# Side-chain swaps in a nanobody directed at an Hpt domain

The target was an Hpt domain-containing protein from *Pararhodobacter zhoushanensis*.

Target sequence: MIDWEHVNQLRTDVGDGFDDIVEVFLQEVSDRLARVDVDADLQTLAADLHFLKGAALNLGFQDFAERCARGEDSAMAGRRGEVTLSELIQSFEDTRAAFVSGLSRQAA

Starting nanobody, numbered sequentially along the chain: QVQLVESGGGLVQPGRSLRLSCAASGYTDGSIIMAWYRQAPGKQRELVASISYSGYTYYADSVKGRFTISRDNGKNTVYLQMNSLKPEDTAVYYCNVILQNYWGQGTQVTVSS

Predicted structure:
Amino acid sequence: MIDWEHVNQLRTDVGDGFDDIVEVFLQEVSDRLARVDVDADLQTLAADLHFLKGAALNLGFQDFAERCARGEDSAMAGRRGEVTLSELIQSFEDTRAAFVSGLSRQAA
Amino acid sequence: QVQLVESGGGLVQPGRSLRLSCAASGYTDGSIIMAWYRQAPGKQRELVASISYSGYTYYADSVKGRFTISRDNGKNTVYLQMNSLKPEDTAVYYCNVILQNYWGQGTQVTVSS
């Protein structure tokens, strides 16, 4: 789920260039997600998931943020096997697609 | 909790340069994009430039080719090199963490003969 009220406030705050800034932001998240290694030390894994959680909340990507938060908690508890990277990637890509489509509808 | 402190503003003649700095403390991992905004008297605040953690940049059309944004992640500092300054660049310049709504107090830049 995407918090569109939050997104619309961000559009107002950022102004011109919002679409470019959002594209850069999504690229940063995608790049970090692509580098997550579930076999890294647990602190590194938790830190990456923490970063992704924060980024997701900034864009109002609530479902993706919750998945990142659960993954972070699992990593901090030593339960790396509960972190399913393919599900995180799918959640992000589904959310990104819905977000981009929704931006077009909000602008129309 | 992030605190932002801008510096480097001042009074300069047209055609001259200034370098602004923004030091961040309490930096969080979610501070992906840092930006400079400016607000002239009686005008709305506008985005000037931004830079991502990995170095992707954006510039407003009015400053392209004249301003350069950079960041030093090791010092939690972002810079704005402003060359070929024009009177139209006169404003309070604010540092901001985009999408986290953290703002500095601003630094005045005045370009006048």
């Amino acid at each position: 789920m995407i918090d569109w009220e939050h997104v619309n406030q961000l559009r107002t705050d950022v102004g011109d260039g919002f679409d470019d800034i959002v594209e850069v932001f999504l690229q940063e998240v995608s790049d970090r997600l692509a580098r997550v290694d579930v076999d890294a030390d647990l602190q590194t894994l938790a830190a990456d998931l923490h970063f992704l959680k924060g980024a997701a909340l900034n864009l109002g990507f609530q479902d993706f943020a919750e998945r990142c938060a659960r993954g972070e908690d699992s990593a901090m508890a030593g339960r790396r096997g509960e972190v399913t990277l393919s599900e995180l990637i799918q959640s992000f890509e589904d959310t990104r697609a819905a977000f981009v489509s929704g931006l077009s509808r909000q602008a129309a | 909790q992030v605190q932002l402190v801008e510096s480097g503003g001042g009074l300069v003649q047209p055609g001259r340069s200034l370098r602004l700095s923004c030091a961040a403390s309490g930096y969080t991992d979610g501070s992906i994009i840092m930006a400079w905004y400016r607000q002239a008297p009686g005008k709305q605040r506008e985005l000037v430039a931004s830079i991502s953690y990995s170095g992707y940049t954006y510039y407003a059309d009015s400053v392209k080719g004249r301003f350069t944004i950079s960041r030093d992640n090791g010092k939690n500092t972002v810079y704005l090199q402003m060359n070929s300054l024009k009177p139209e660049d006169t404003a309070v310049y604010y540092c901001n963490v985009i999408l986290q709504n953290y703002w500095g107090q601003g630094t005045q830049v005045t370009v006048s003969s």

Binding was never measured, and every structure and effect described here is a computational prediction.

## The three loops against the target's helices

The first mutant was I32M/Y58M. In CDR1, Ile32 had rested against the target's Phe25, Glu28, Phe51 and Ala55, while Tyr58 in CDR2 covered the target's Gly17 and Ile21. The pair appeared neutral for predicted binding and was not retained. Met32 found no stable partner, Met58 lay against the target's Asp20 and Ile21, and the binder's Tyr56 gained a hydrogen bond to the target's Asp31. Losses and gains may have offset each other.

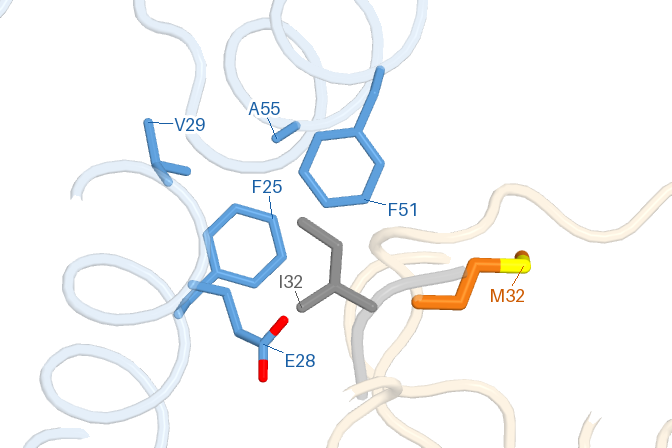
The I32M swap near the target's Phe25, Glu28, Phe51 and Ala55, with the old side chain gray, the new one orange and target residues blue. Only one of the repeated predictions is pictured each time, with dashes for its possible hydrogen bonds; the discussion ignores those that don't recur across predictions.

L99N replaced a CDR3 leucine that had touched the target's Leu10, Phe25 and Leu59. It gave a greatly improved predicted affinity, and this mutant became the parent sequence, the basis for further swaps. Asn99 still touched the target's Leu10 and added hydrogen bonds to its His6, Asp13 and the backbone of Asn58. The binder's Ile98 now reached the target's Val14 and Phe25. A small amide, able both to donate and to accept hydrogen bonds, probably suited this partly polar site better than leucine.

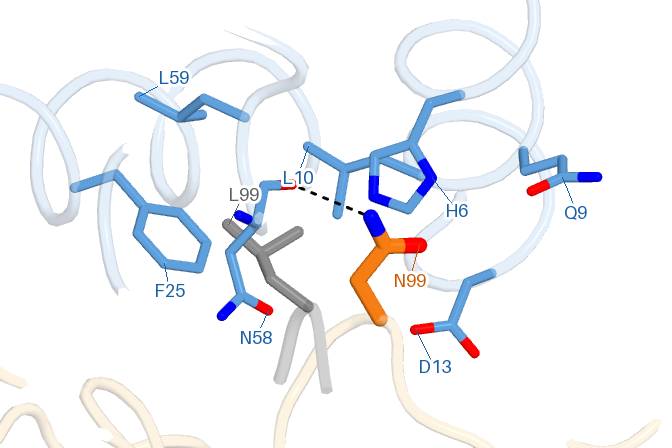
The L99N swap among the target's His6, Leu10, Asp13 and Asn58.

Y58H/N99D changed that asparagine along with Tyr58, which then lay on the target's Gly17, Asp20 and Ile21. The modelled complex was weaker, and the parent sequence was kept. His58 hydrogen-bonded to the target's Asp20 but left its Ile21. Asp99 held the bond to the target's His6, lost the others and put a negative charge beside the target's Asp13. Repulsion was a plausible cause, although the swaps were not separated.

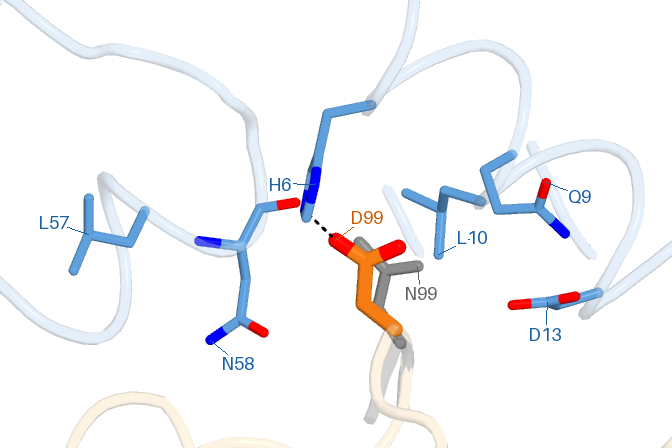
The N99D swap beside the target's His6, Asp13 and Asn58.

Y53G/Y58R removed two CDR2 rings: Tyr58, and Tyr53, which had leaned on the target's Phe51 and made a backbone hydrogen bond with its Glu28. The result was much weaker predicted binding. Arg58 formed a salt bridge with the target's Asp20, but Gly53 kept only the backbone bond. The nanobody also shifted, drawing its Ile32 off the target's Phe25, Glu28 and Phe51. The new ion pair apparently could not offset that lost packing.

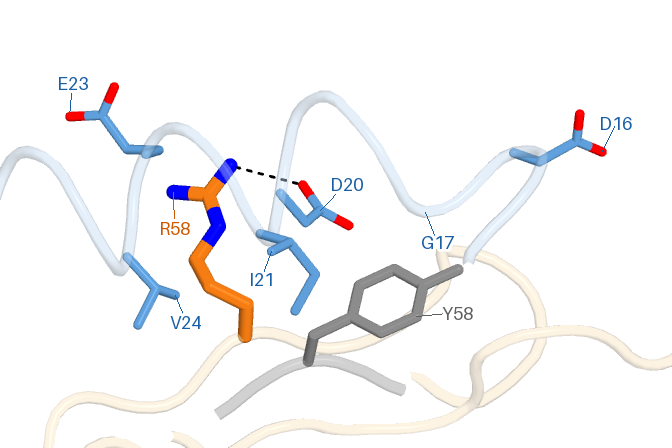
The Y58R swap near the target's Asp20, Ile21, Glu23 and Val24.

## The rim of the interface

G30D/S31L altered CDR1, where Gly30 had only grazed the target's Gly54 and Asn58 and Ser31 had no lasting contact. The pair was predicted to strengthen binding and entered the parent sequence. Neither new residue engaged the target consistently in this model. Elsewhere, the binder's Asn99 gained a further hydrogen bond to the target's Asn58 while leaving its Leu10, and the binder's Tyr37 lost its bond to the target's Asp13. The contacts offered no clear explanation for the gain.

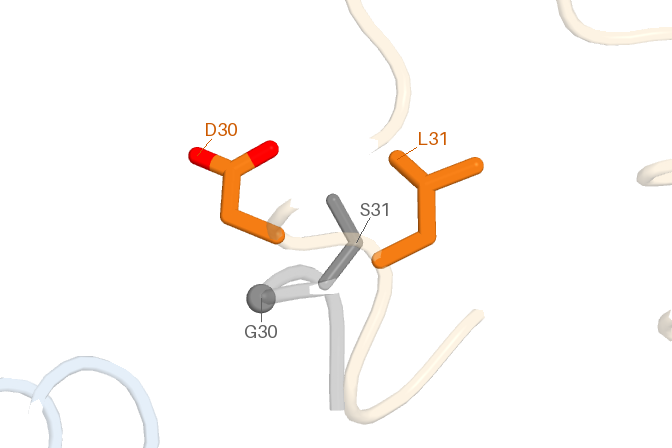
The G30D and S31L swaps, with no target residue close enough to be drawn.

Y53D/Q100N exchanged the tyrosine lying on the target's Phe51 and shortened a CDR3 glutamine that by then had no regular partner. This mutant was probably a stronger binder than its parent, by prediction, and both swaps were carried forward. Asp53 preserved the contacts with the target's Phe51 and Glu28 and added a salt bridge to its Arg32, while Asn100 remained unengaged. The bridge may have outweighed the nearby like charge of the target's Glu28, though neither swap was tested alone.

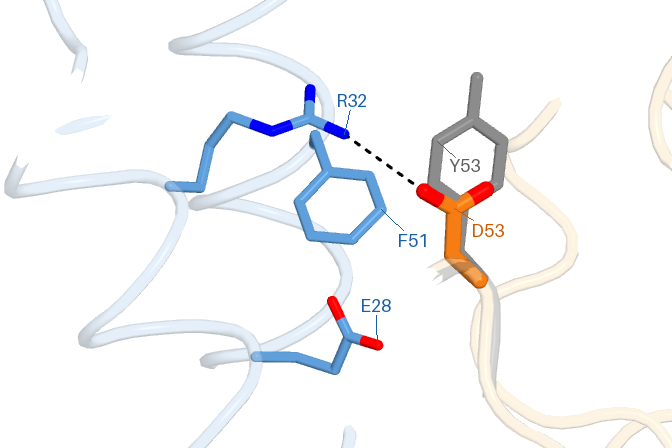
The Y53D swap with the target's Glu28, Arg32 and Phe51.

Y56T replaced a CDR2 ring that had spanned the target's Val24, Gln27, Glu28 and Asp31, hydrogen-bonding to the last. The swap appeared to compromise predicted binding and was dropped. Thr56 merely brushed the target's Val24, and the binder's Asp53 lost its backbone bond to the target's Glu28. Threonine retained a hydroxyl but presumably lacked the reach and flat surface to cover this stretch of helix.

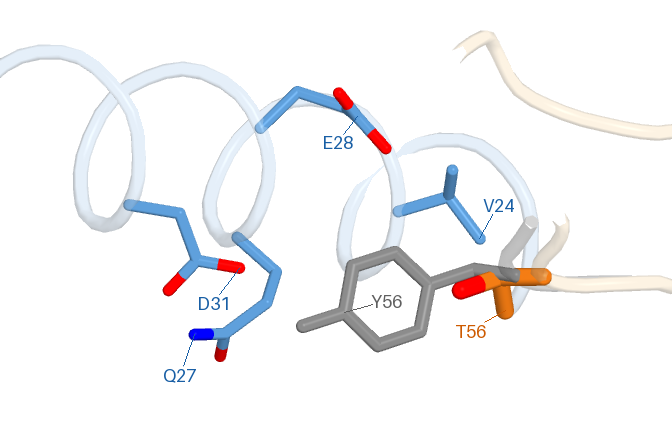
The Y56T swap facing the target's Val24, Gln27, Glu28 and Asp31.

## Around the target's Ile21, Phe25 and Glu28

I33M/N99L changed the CDR1 isoleucine seated on the target's Val24 and Phe25, together with the asparagine bonded to its His6 and Asn58. Computed affinity was severely compromised. Met33 kept the isoleucine's partners and added the target's Ile21, whereas Leu99 touched the target's Leu10 and Asn58 without any hydrogen bonds. Given the earlier L99N result, losing the amide probably explained much of the decline, though Met33 may have contributed.

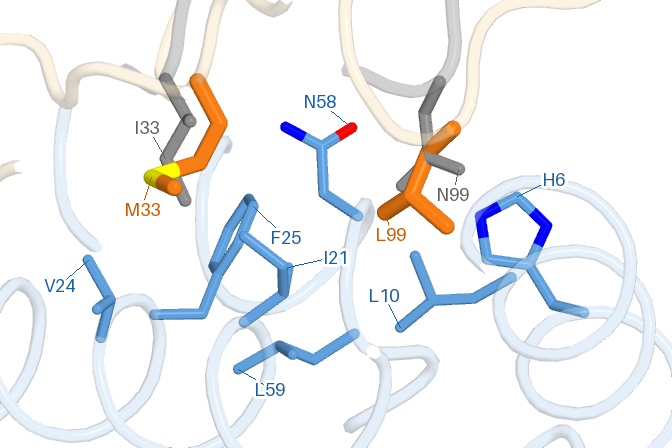
The I33M and N99L swaps near the target's His6, Leu10, Val24, Phe25 and Asn58.

S50V enlarged a CDR2 serine that had scarcely reached the target's Ile21. With this swap, the predicted complex was far weaker. Val50 did settle against that isoleucine, but three binder contacts disappeared: Ile98 with the target's Val14, Asp53 with its Glu28, and Asp30 with its Phe51, a contact seen in the current parent's model. The branched side chain may have propped the surfaces apart.

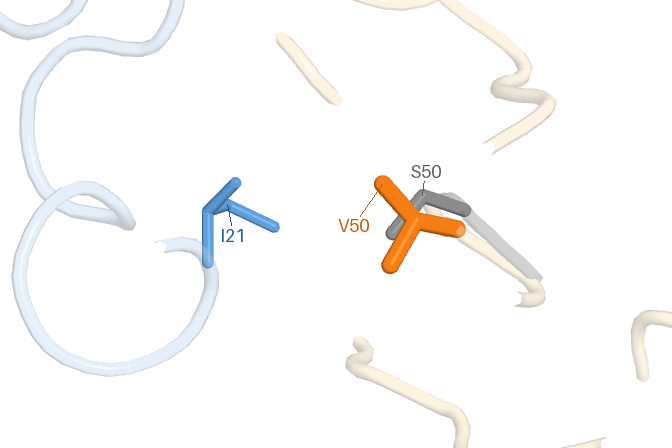
The S50V swap opposite the target's Ile21.

S54Y replaced a CDR2 serine that had bonded to the target's Glu28 through both backbone and side chain. It produced weaker modelled binding. Tyr54 retained only the backbone bond, and the neighbouring Asp53 lost its own. Serine's short side chain probably placed a hydroxyl where the target's carboxylate could accept it, which the much longer tyrosine could not do.

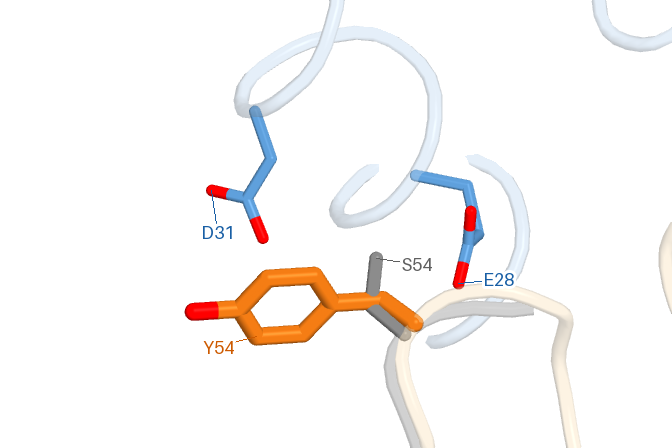
The S54Y swap near the target's Glu28 and Asp31.

I32S put a small polar residue in place of the isoleucine then nestled among the target's Phe25, Phe51, Gly54 and Ala55. It was predicted to weaken binding sharply. Ser32 made no persistent contact, and the binder's Asn99 lost its hydrogen bond to the target's His6. Methionine had been tolerated in an earlier double mutant despite also losing these contacts, so nonpolar bulk here may have mattered more than any particular contact, perhaps by supporting the loop.

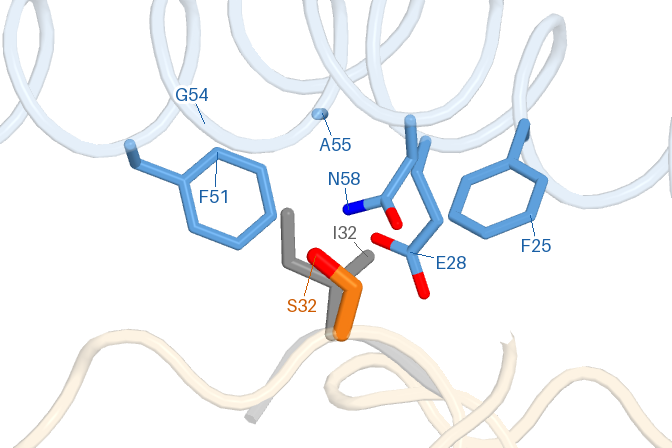
The I32S swap beside the target's Phe25, Phe51, Gly54 and Ala55.

I33L/S54Y again replaced the serine bonded to the target's Glu28, and exchanged the isoleucine on its Val24 and Phe25 for an isomer. The mutant was expected to bind far more weakly than the parent sequence. Leu33 added a contact with the target's Ile21. Tyr54 again lacked the side-chain bond to the target's Glu28, but now hydrogen-bonded to its Arg32 and Arg35. Because S54Y alone had cost less, leucine probably added to the penalty, for reasons the contacts did not reveal.

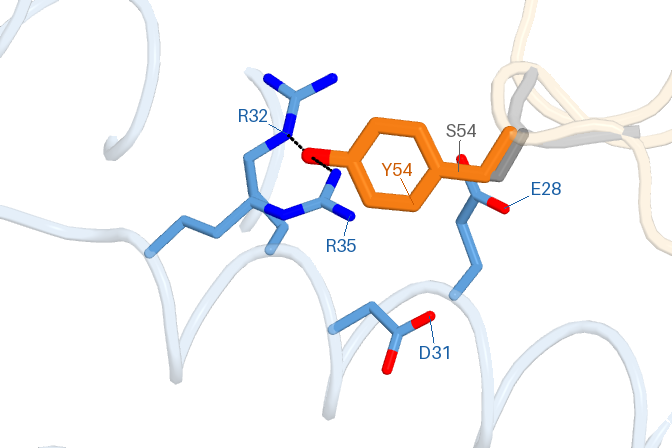
The S54Y swap with the target's Glu28, Asp31, Arg32 and Arg35.

## The aromatic patch and its polar borders

Y58W/N99R enlarged both the tyrosine on the target's Gly17 and Asp20 and the asparagine bonded to its His6 and Asn58. The pair appeared to compromise predicted binding heavily. Trp58 gained a hydrogen bond to the target's Asp20, and Arg99 formed a salt bridge with its Asp13, but the asparagine's hydrogen bonds were gone. Their loss was a likely cause, although the tryptophan's share could not be isolated.

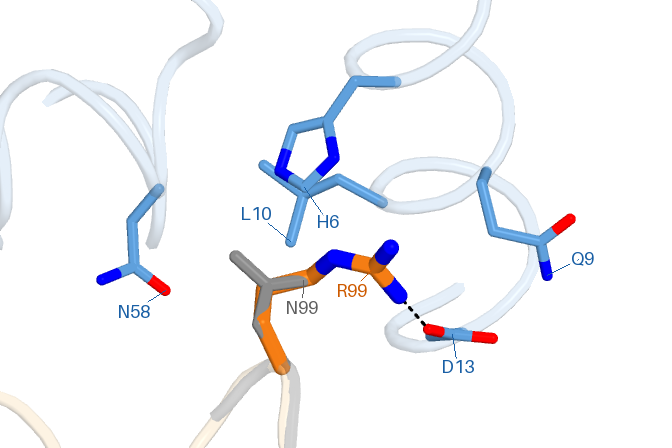
The N99R swap among the target's His6, Gln9, Leu10, Asp13 and Asn58.

I33W placed a large indole where isoleucine had met the target's Val24 and Phe25. Predicted affinity fell steeply. Trp33 left the target's Val24 and spread across its Phe25, Glu28, Ala55 and Asn58. The binder's Ile32 lost the target's Phe25, and Asp53 lost its backbone bond to the target's Glu28. The ring was probably too large to fit without displacing its neighbours.

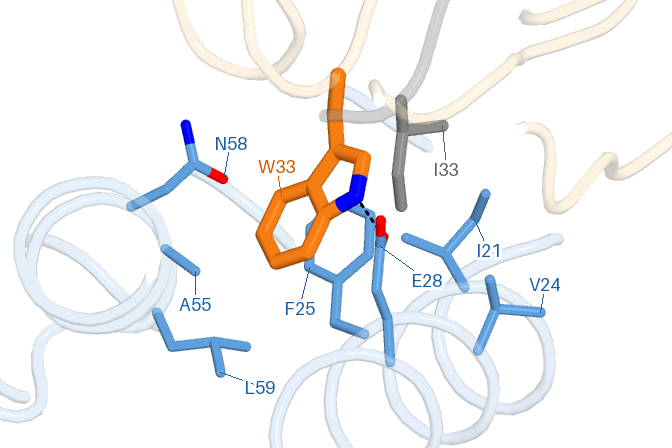
The I33W swap near the target's Val24, Phe25, Glu28, Ala55 and Asn58.

D53F/Y56G removed the aspartate paired with the target's Arg32 and the tyrosine extending from its Val24 to Asp31. The modelled complex was much weaker. Phe53 touched only the target's Phe51, and Gly56 had no steady partner. The decline exceeded that of Y56T, which could reflect the lost salt bridge, the complete removal of the side chain at position 56, or both.

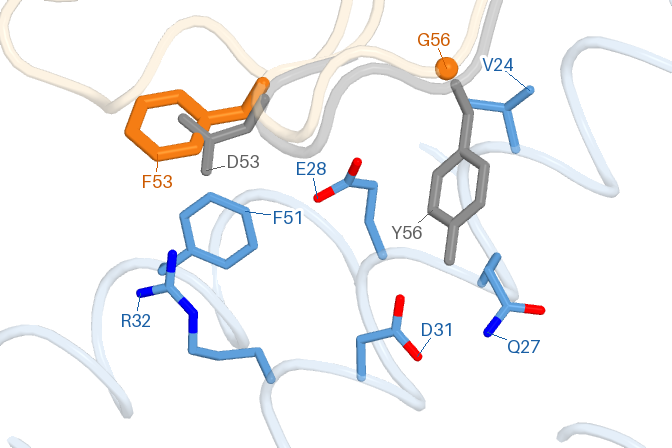
The D53F and Y56G swaps near the target's Val24, Glu28, Asp31, Arg32 and Phe51.

I98F changed the CDR3 isoleucine that lay between the target's Val14 and Phe25. It produced far weaker predicted binding. Phe98 reached the target's Leu10, Ile21, Phe25, Asn58 and Leu59 but left its Val14. The binder's Leu47 also lost the target's Val14, and Asp53 lost its backbone bond to the target's Glu28. As with tryptophan at position 33, the ring seemed to gain contacts at the expense of the surrounding fit.

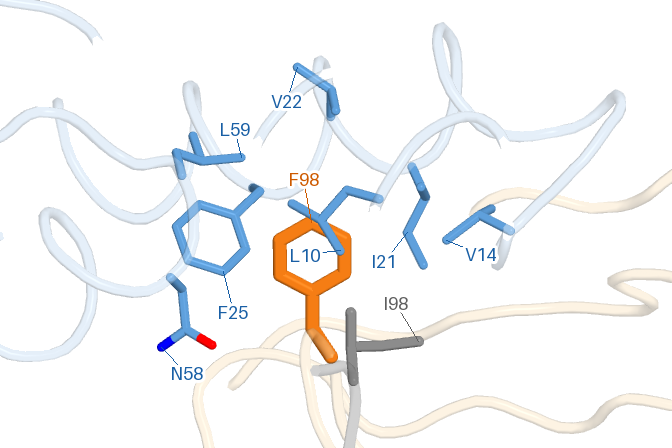
The I98F swap among the target's Leu10, Val14, Ile21, Phe25 and Leu59.

## What the target wanted from a binder

The best design carried G30D/S31L/Y53D/L99N/Q100N. It was predicted to bind far better than the starting nanobody, and its interface was modelled with confidence.

Final sequence: QVQLVESGGGLVQPGRSLRLSCAASGYTDDLIIMAWYRQAPGKQRELVASISDSGYTYYADSVKGRFTISRDNGKNTVYLQMNSLKPEDTAVYYCNVINNNYWGQGTQVTVSS

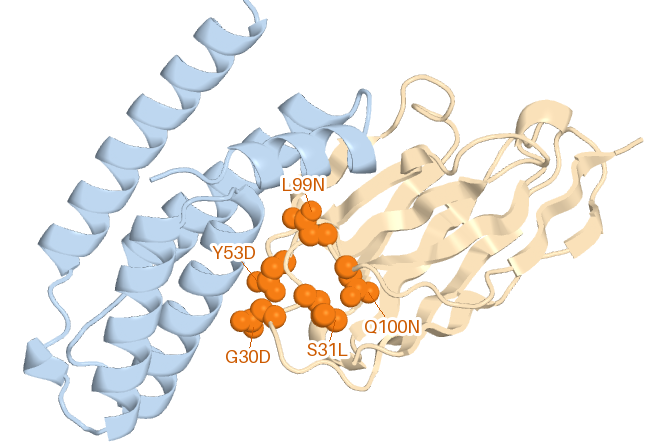
The whole final complex, with the target pale blue, the binder pale orange and side chains that differ from the start shown as orange spheres.

The predictions favored medium-sized nonpolar side chains around the target's Phe25, supplied by the binder's Ile32, Ile33 and Ile98. Around this core they favored well-placed polar groups. The clearest was the neutral amide of the binder's Asn99, bonded to the target's His6 and Asn58. In CDR2, Ser52 and Ser54 bonded to the target's Glu28, and Tyr56 covered the adjoining helix as far as its Asp31. An acidic residue at binder position 53, facing the target's Arg32, also seemed useful, though it was introduced only as part of a pair. The binder's Tyr58 was never changed alone, so the preference there remained uncertain.

The predictions argued against large rings at binder positions 33, 54 and 98, valine in place of the small Ser50, and smaller side chains at 32 or 56. Every mutant that replaced Asn99, whether with a charged or a nonpolar residue, also fared worse, although each carried a second swap. Added contacts and salt bridges were unreliable guides when they came at the cost of existing packing and hydrogen bonds.